Biochemist: The target is a response regulatory domain-containing protein from Candidatus Thermoplasmatota. The site spans helices and a loop, with hydrophobic side chains among charged ones.

Target sequence: MDKRIMVVDDDPDILIAIRKIFEIEGFEVFTVDSGMDCIKELERGFKGIILMDIMMPFMDGWDTIEEILKRGLNKNVVISIITANGSPDNEKMKGLQSLIFDYIIKPFDIDQLISNVKDMIAM

Starting nanobody: EVQLVESGGGLVQPGGSLRLSCAASGVTSSTNIMGWFRQAPGKGREFVATHFIGRYSTRTNYADSVKGRFTISRDNAGNSVYLQMNSLRAEDTAVYYCLFLAIDSSSGLRAYEYWGQGTQVTVSS

In silico complex, binder last:
Amino acid sequence: MDKRIMVVDDDPDILIAIRKIFEIEGFEVFTVDSGMDCIKELERGFKGIILMDIMMPFMDGWDTIEEILKRGLNKNVVISIITANGSPDNEKMKGLQSLIFDYIIKPFDIDQLISNVKDMIAM
Amino acid sequence: EVQLVESGGGLVQPGGSLRLSCAASGVTSSTNIMGWFRQAPGKGREFVATHFIGRYSTRTNYADSVKGRFTISRDNAGNSVYLQMNSLRAEDTAVYYCLFLAIDSSSGLRAYEYWGQGTQVTVSS
């Protein structure tokens, strides 16, 4: 898989930091601050890795993943979830787990973040 | 504030070697990326090599054009980065810039970019 990553998070500091880190590591980086803008990039033909924050206003990360599946946009992407604690135990997740590669816990351990992304590329 | 001092550039014949050094001062982040980018006249700044130091691991990356010829390393304290450049070619001629990317994950995730002033490497007969 190409070194291409989309980061979906409404926190501009997160977007800026991940862009700097991964561009230096040789990635092509896309940053969006909403679930709807994530959908738009997918409709424009984005293929690659998605890091999806759960906690976003109006259209949270789970809403976004559900919409990705509904529109059939899930075939060329690998998705990991960003969360404040361990794997969420949530009824909304049911039926969506097959789309999720792994869970990334905030605050970021950057060693683990880079390792997770590297494993996603190997898919 | 992080300050970077680069050294080791110069004029060398094709097939020769140079060792670039970059010392960082004012460092407050133990997790960081240091590395080298280069810029030839009329071209954009190009990735050469990086060395990541994290809490649990280290990693190196190299541009394909320099793999097997260049080696990036750090001093024991991790505040200096070196680039050993062997089997130099005319196309390696450029200004080489040291990068320090400070990574702070204490309150989310933040990254701060610091660049050196550059050191000239010229490969010519």

Structural biologist: All structures and outcomes here are computed, and none comes from an experiment. Numbering is sequential along each chain, with no antibody scheme, and every change is in the nanobody.

Biochemist: What do T31N in CDR1, R55S in CDR2 and I103F in CDR3 do?

Structural biologist: The variant ranks higher than the start, and all three carry forward. S55 hydrogen-bonds to target D109, replacing the arginine's backbone bond to target D111. F103, like isoleucine, rests on target I21 and I110, while N31 still only grazes I110. The nanobody's R59 gains a salt bridge to target D111, and its R110 loses one to target D13.

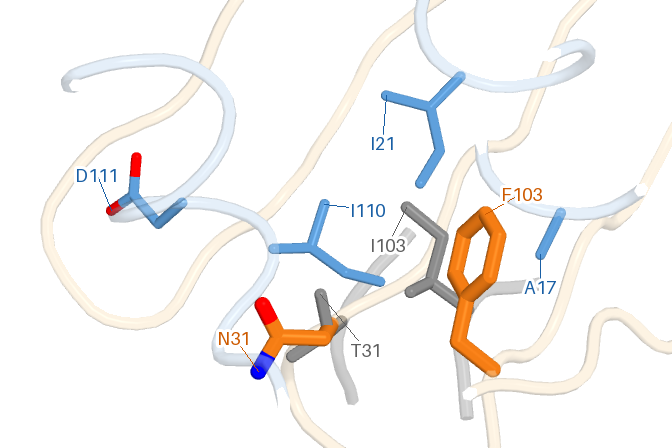
I103F and T31N near target A17, I21, I110 and D111, with old side chains gray, new ones orange and target residues blue. Dashes in these pictures mark polar contacts in a single prediction; the description keeps to bonds found in a majority of the models.

Biochemist: And S55K, L109V and A111I?

Structural biologist: A large predicted loss, with no reliable placement on the target. Before, S55 bonds to target D109, L109 lies against target A17, F108 and I110, and A111 touches A17. Branching near the backbone may fit poorly there, but that is conjecture.

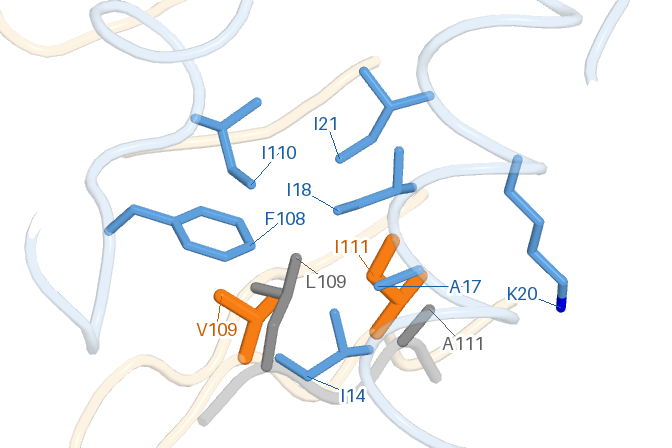
L109V and A111I near target I14, A17, F108 and I110.

Biochemist: What about S57N, L101F and F103L?

Structural biologist: That scores far below the best design so far, and its position is uncertain. The changes disturb S57's hydrogen bonds to target D111, L101's contact with target K20 and F103's hydrophobic seat. Any could be responsible.

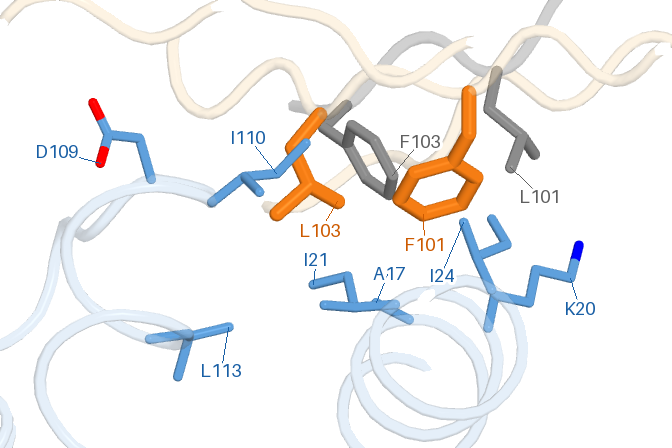
L101F and F103L near target K20, I21 and I110.

Biochemist: How do S55D, L101R and S105Y fare?

Structural biologist: They rank much lower, without a trustworthy structure. D55 could repel target D109, and R101 target K20. Tyrosine also removes the small hydroxyl side chain that bonds to target F108's backbone.

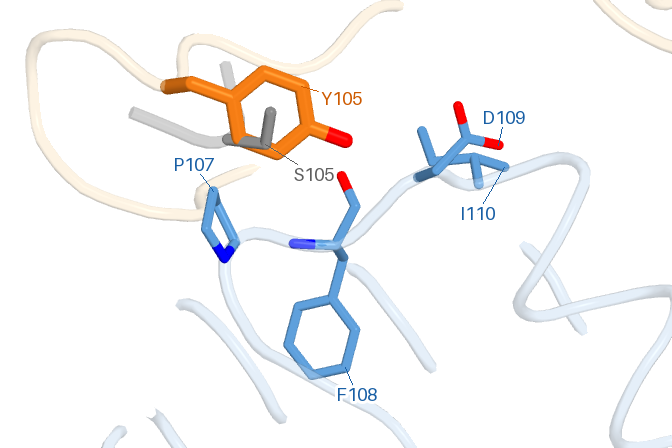
S105Y, laid onto the earlier design's pose, near target P107, F108 and D109.

Biochemist: What happens with F52V and S105T?

Structural biologist: The modelled interaction gets stronger, so both stay. In CDR2, V52 covers target I110, D111 and I114 as phenylalanine does. T105 trades the hydrogen bond for packing against target F108. The nanobody's N31 now bonds to target I110's backbone and its S55 backbone to target D109, while its Y56 and S57 lose backbone bonds to target D111. The smaller valine may let the loops settle differently.

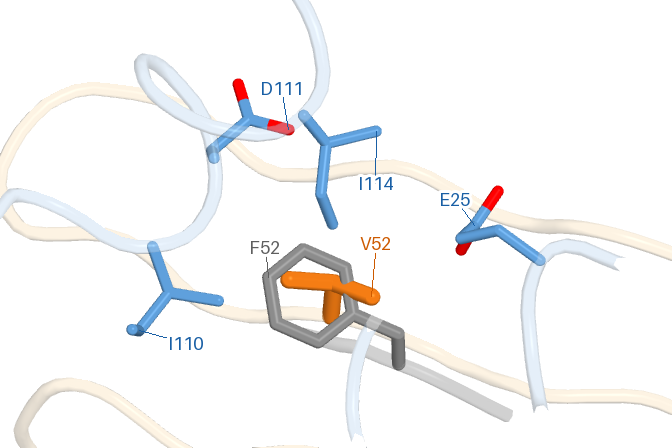
F52V near target I110, D111 and I114.

Biochemist: And T58W, F103M and T105D?

Structural biologist: They are predicted to diminish binding sharply. M103 keeps target A17 and I110 but loses I21. D105 leaves target F108, plausibly because a charge suits that aromatic surface poorly. W58, like threonine, hardly reaches target D111.

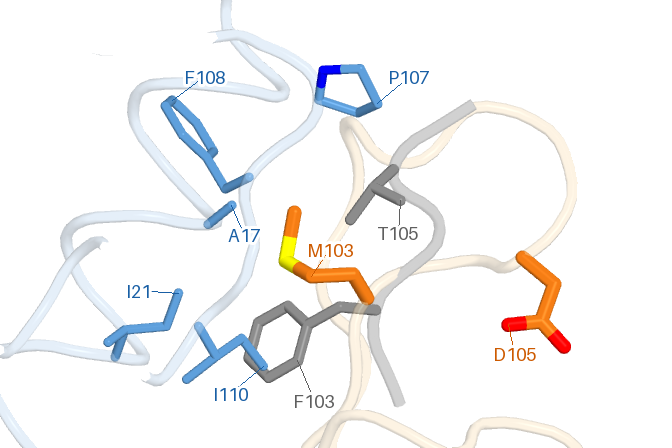
F103M and T105D near target A17, I21, F108 and I110.

Biochemist: What of G54S, Y56E and L109R?

Structural biologist: The variant ranks far lower, with no dependable binding geometry. G54 and Y56 only skim target D109, which glutamate might repel. Arginine puts a charge where leucine meets nonpolar target A17 and F108.

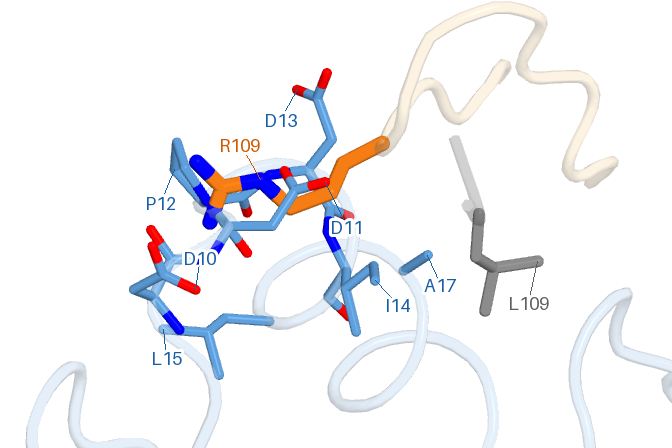
L109R, laid onto the earlier design's pose, near target D13, I14 and A17.

Biochemist: How about I53E, T58S and A111V?

Structural biologist: A predicted gain, and all three are kept. V111 extends alanine's contact with target A17 to I16, a plausible hydrophobic benefit. E53 now brushes target I110, and S58 remains peripheral. The nanobody's R59 adds a hydrogen bond to target S115, while its L101 leaves target K20. No single change can take the credit.

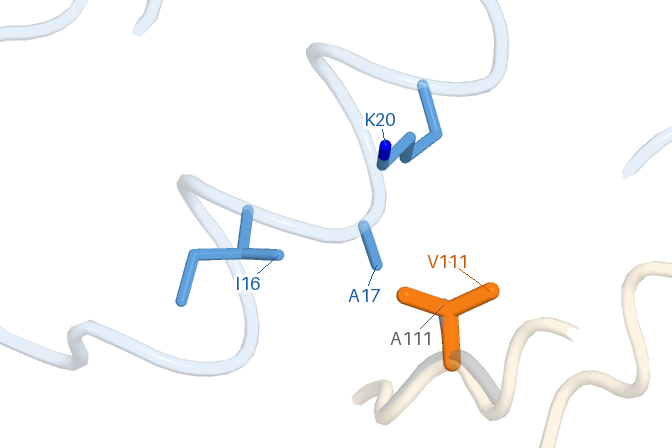
A111V near target I16, A17 and K20.

Biochemist: And G54L with R59G?

Structural biologist: The modelled interaction gets much weaker. L54 gains packing on target I110 and D111, but G59 gives up arginine's salt bridge to target D111, its hydrogen bonds and its packing on target I114. The nanobody's N31 and I33 also lose target I110. Removing a positive charge near target K118 apparently cannot compensate.

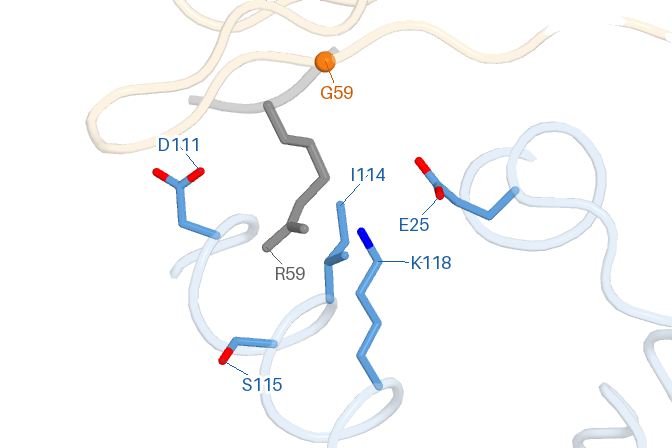
R59G near target D111, I114, S115 and K118.

Biochemist: What do E53I, F103I and V111A give?

Structural biologist: This return to starting residues scores below the best design so far. I103 loses target A17, A111 exchanges target I16 for K20, and position 53 stays marginal. The larger side chains at 103 and 111 may cover that helix better.

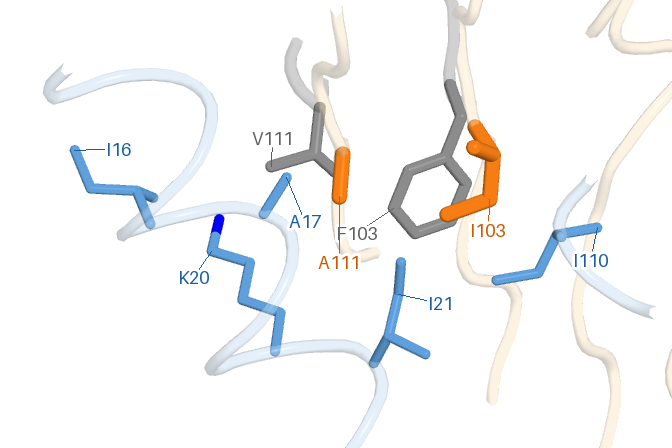
F103I and V111A near target I16, A17, K20 and I21.

Biochemist: And R59Q, T105Q and R110Y?

Structural biologist: A steep predicted loss, with no credible docking. Q59 cannot form the salt bridge to target D111. The other changes replace T105, against target F108, and R110, against target D13, so the cause is unresolved.

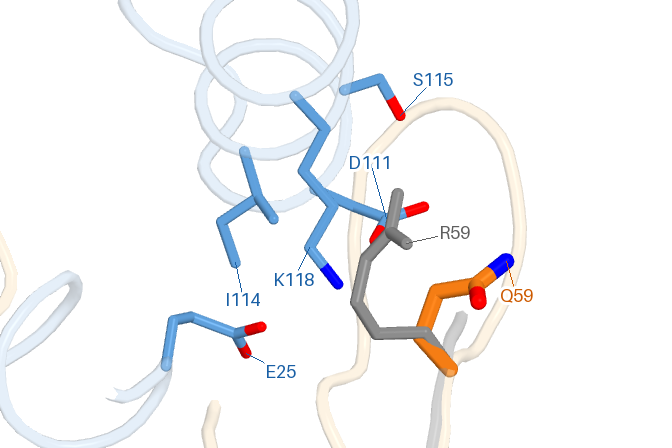
R59Q, laid onto the earlier design's pose, near target D111, I114 and S115.

Biochemist: What about N32P, L99Q and L109M?

Structural biologist: They score far lower and leave the placement unclear. N32 and L99 make only glancing contact with target I110 and I24, respectively. Proline could distort CDR1, and methionine may fit target A17 and F108 less well than leucine.

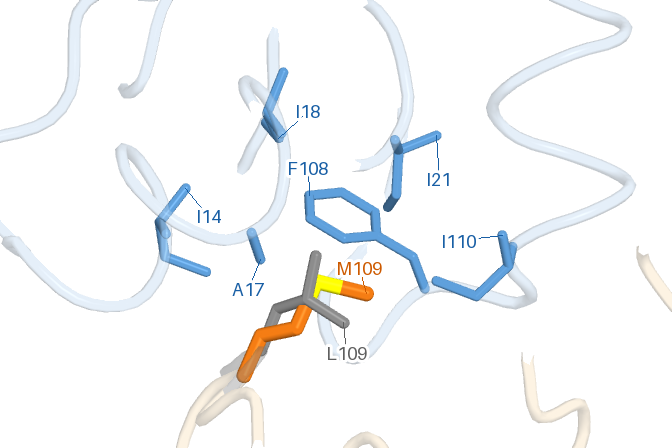
L109M near target A17, F108 and I110.

Biochemist: How do I33M, G54Y and R110Y compare?

Structural biologist: They are predicted to diminish binding greatly. M33 keeps target I24 but loses I110, and Y110 still touches target D13. Y54 moves onto target I110 and I114, while the nanobody's V52 loses I110 and its N31 loses the backbone bond there. The tyrosine may crowd out its neighbors.

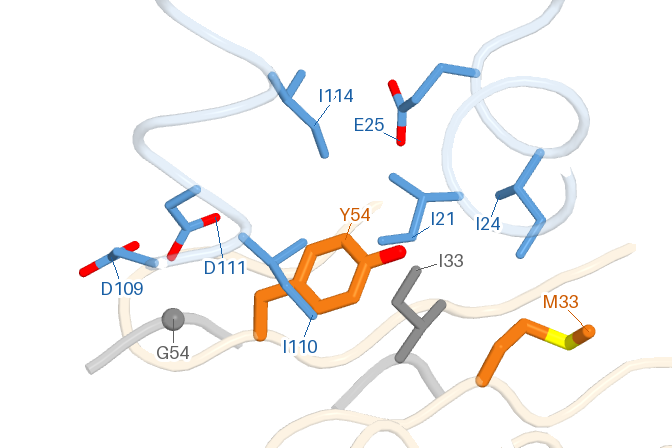
G54Y and I33M near target I24, I110 and I114.

Biochemist: And V52F, R110K and E113D?

Structural biologist: The variant ranks lower, although the changed positions keep their partners: F52 the same patch, K110 target D13, and D113 the salt bridge to target K20. The nanobody's N31 and S55 lose the bonds gained alongside F52V, and its Y56 and S57 regain theirs. That reversal suggests position 52 influences how the loops sit.

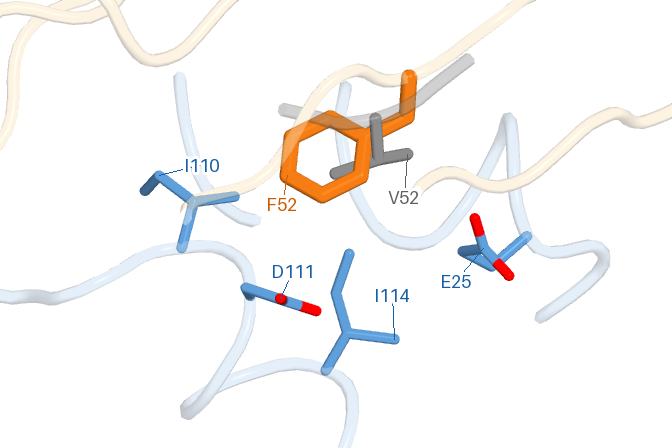
V52F near target I110, D111 and I114.

Biochemist: What comes of S58N, T105Y and G108W?

Structural biologist: A large predicted loss. Y105 swaps packing on target F108 for a bond to its backbone and contact with target P107. W108 reaches target A84 and K106, whereas glycine skims target I14 and F108. N58 stays peripheral, and the nanobody's R59 loses target S115. These contacts don't readily explain such a drop.

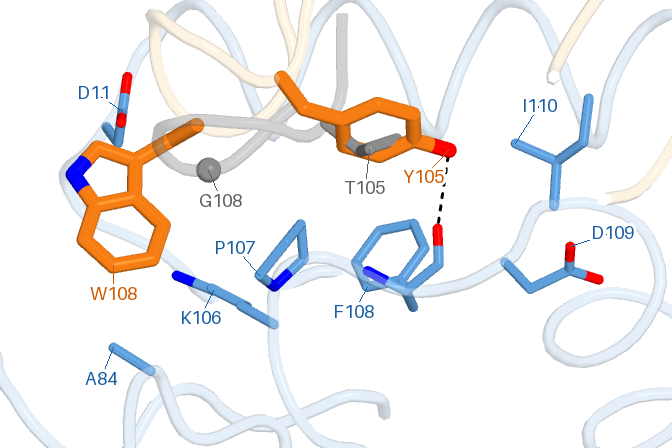
G108W and T105Y near target A84, K106, P107 and F108.

Biochemist: Which design is best overall?

Structural biologist: The one carrying T31N, F52V, I53E, R55S, T58S, I103F, S105T and A111V. It ranks far higher than the start, with a confidently predicted interface.

Final sequence: EVQLVESGGGLVQPGGSLRLSCAASGVTSSNNIMGWFRQAPGKGREFVATHVEGSYSSRTNYADSVKGRFTISRDNAGNSVYLQMNSLRAEDTAVYYCLFLAFDTSSGLRVYEYWGQGTQVTVSS

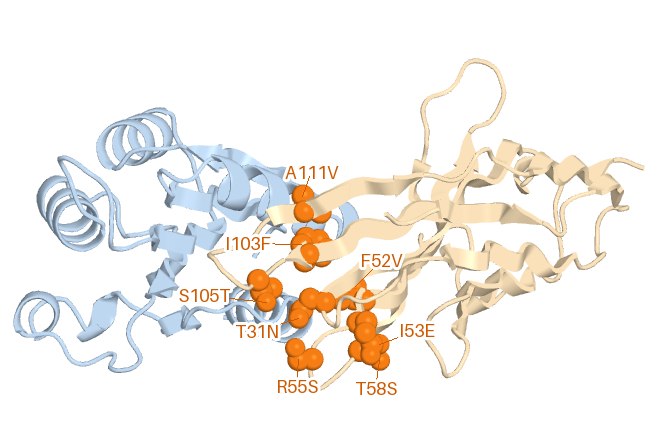
The final complex, with the target pale blue, the nanobody pale orange and side chains that differ from the start as orange spheres.

Biochemist: So what does this target want?

Structural biologist: The predictions favor well-fitted nonpolar side chains on its hydrophobic face: nanobody F103 on target A17, I21 and I110, L109 and T105 on target F108, V111 on target I16, V52 on target I110 and I114, and I33 and T50 on target I24.

Around these, they favor polar partners: nanobody R59 and S57 for target D111, S55 for target D109, N31 for target I110's backbone, E113 for target K20 and framework N61 for target E25.

They argue against removing the nanobody's R59, replacing its L109 or its glycines at 54 and 108, or putting bulk or charge at 105. Every variant combines changes, so each of these preferences remains an inference.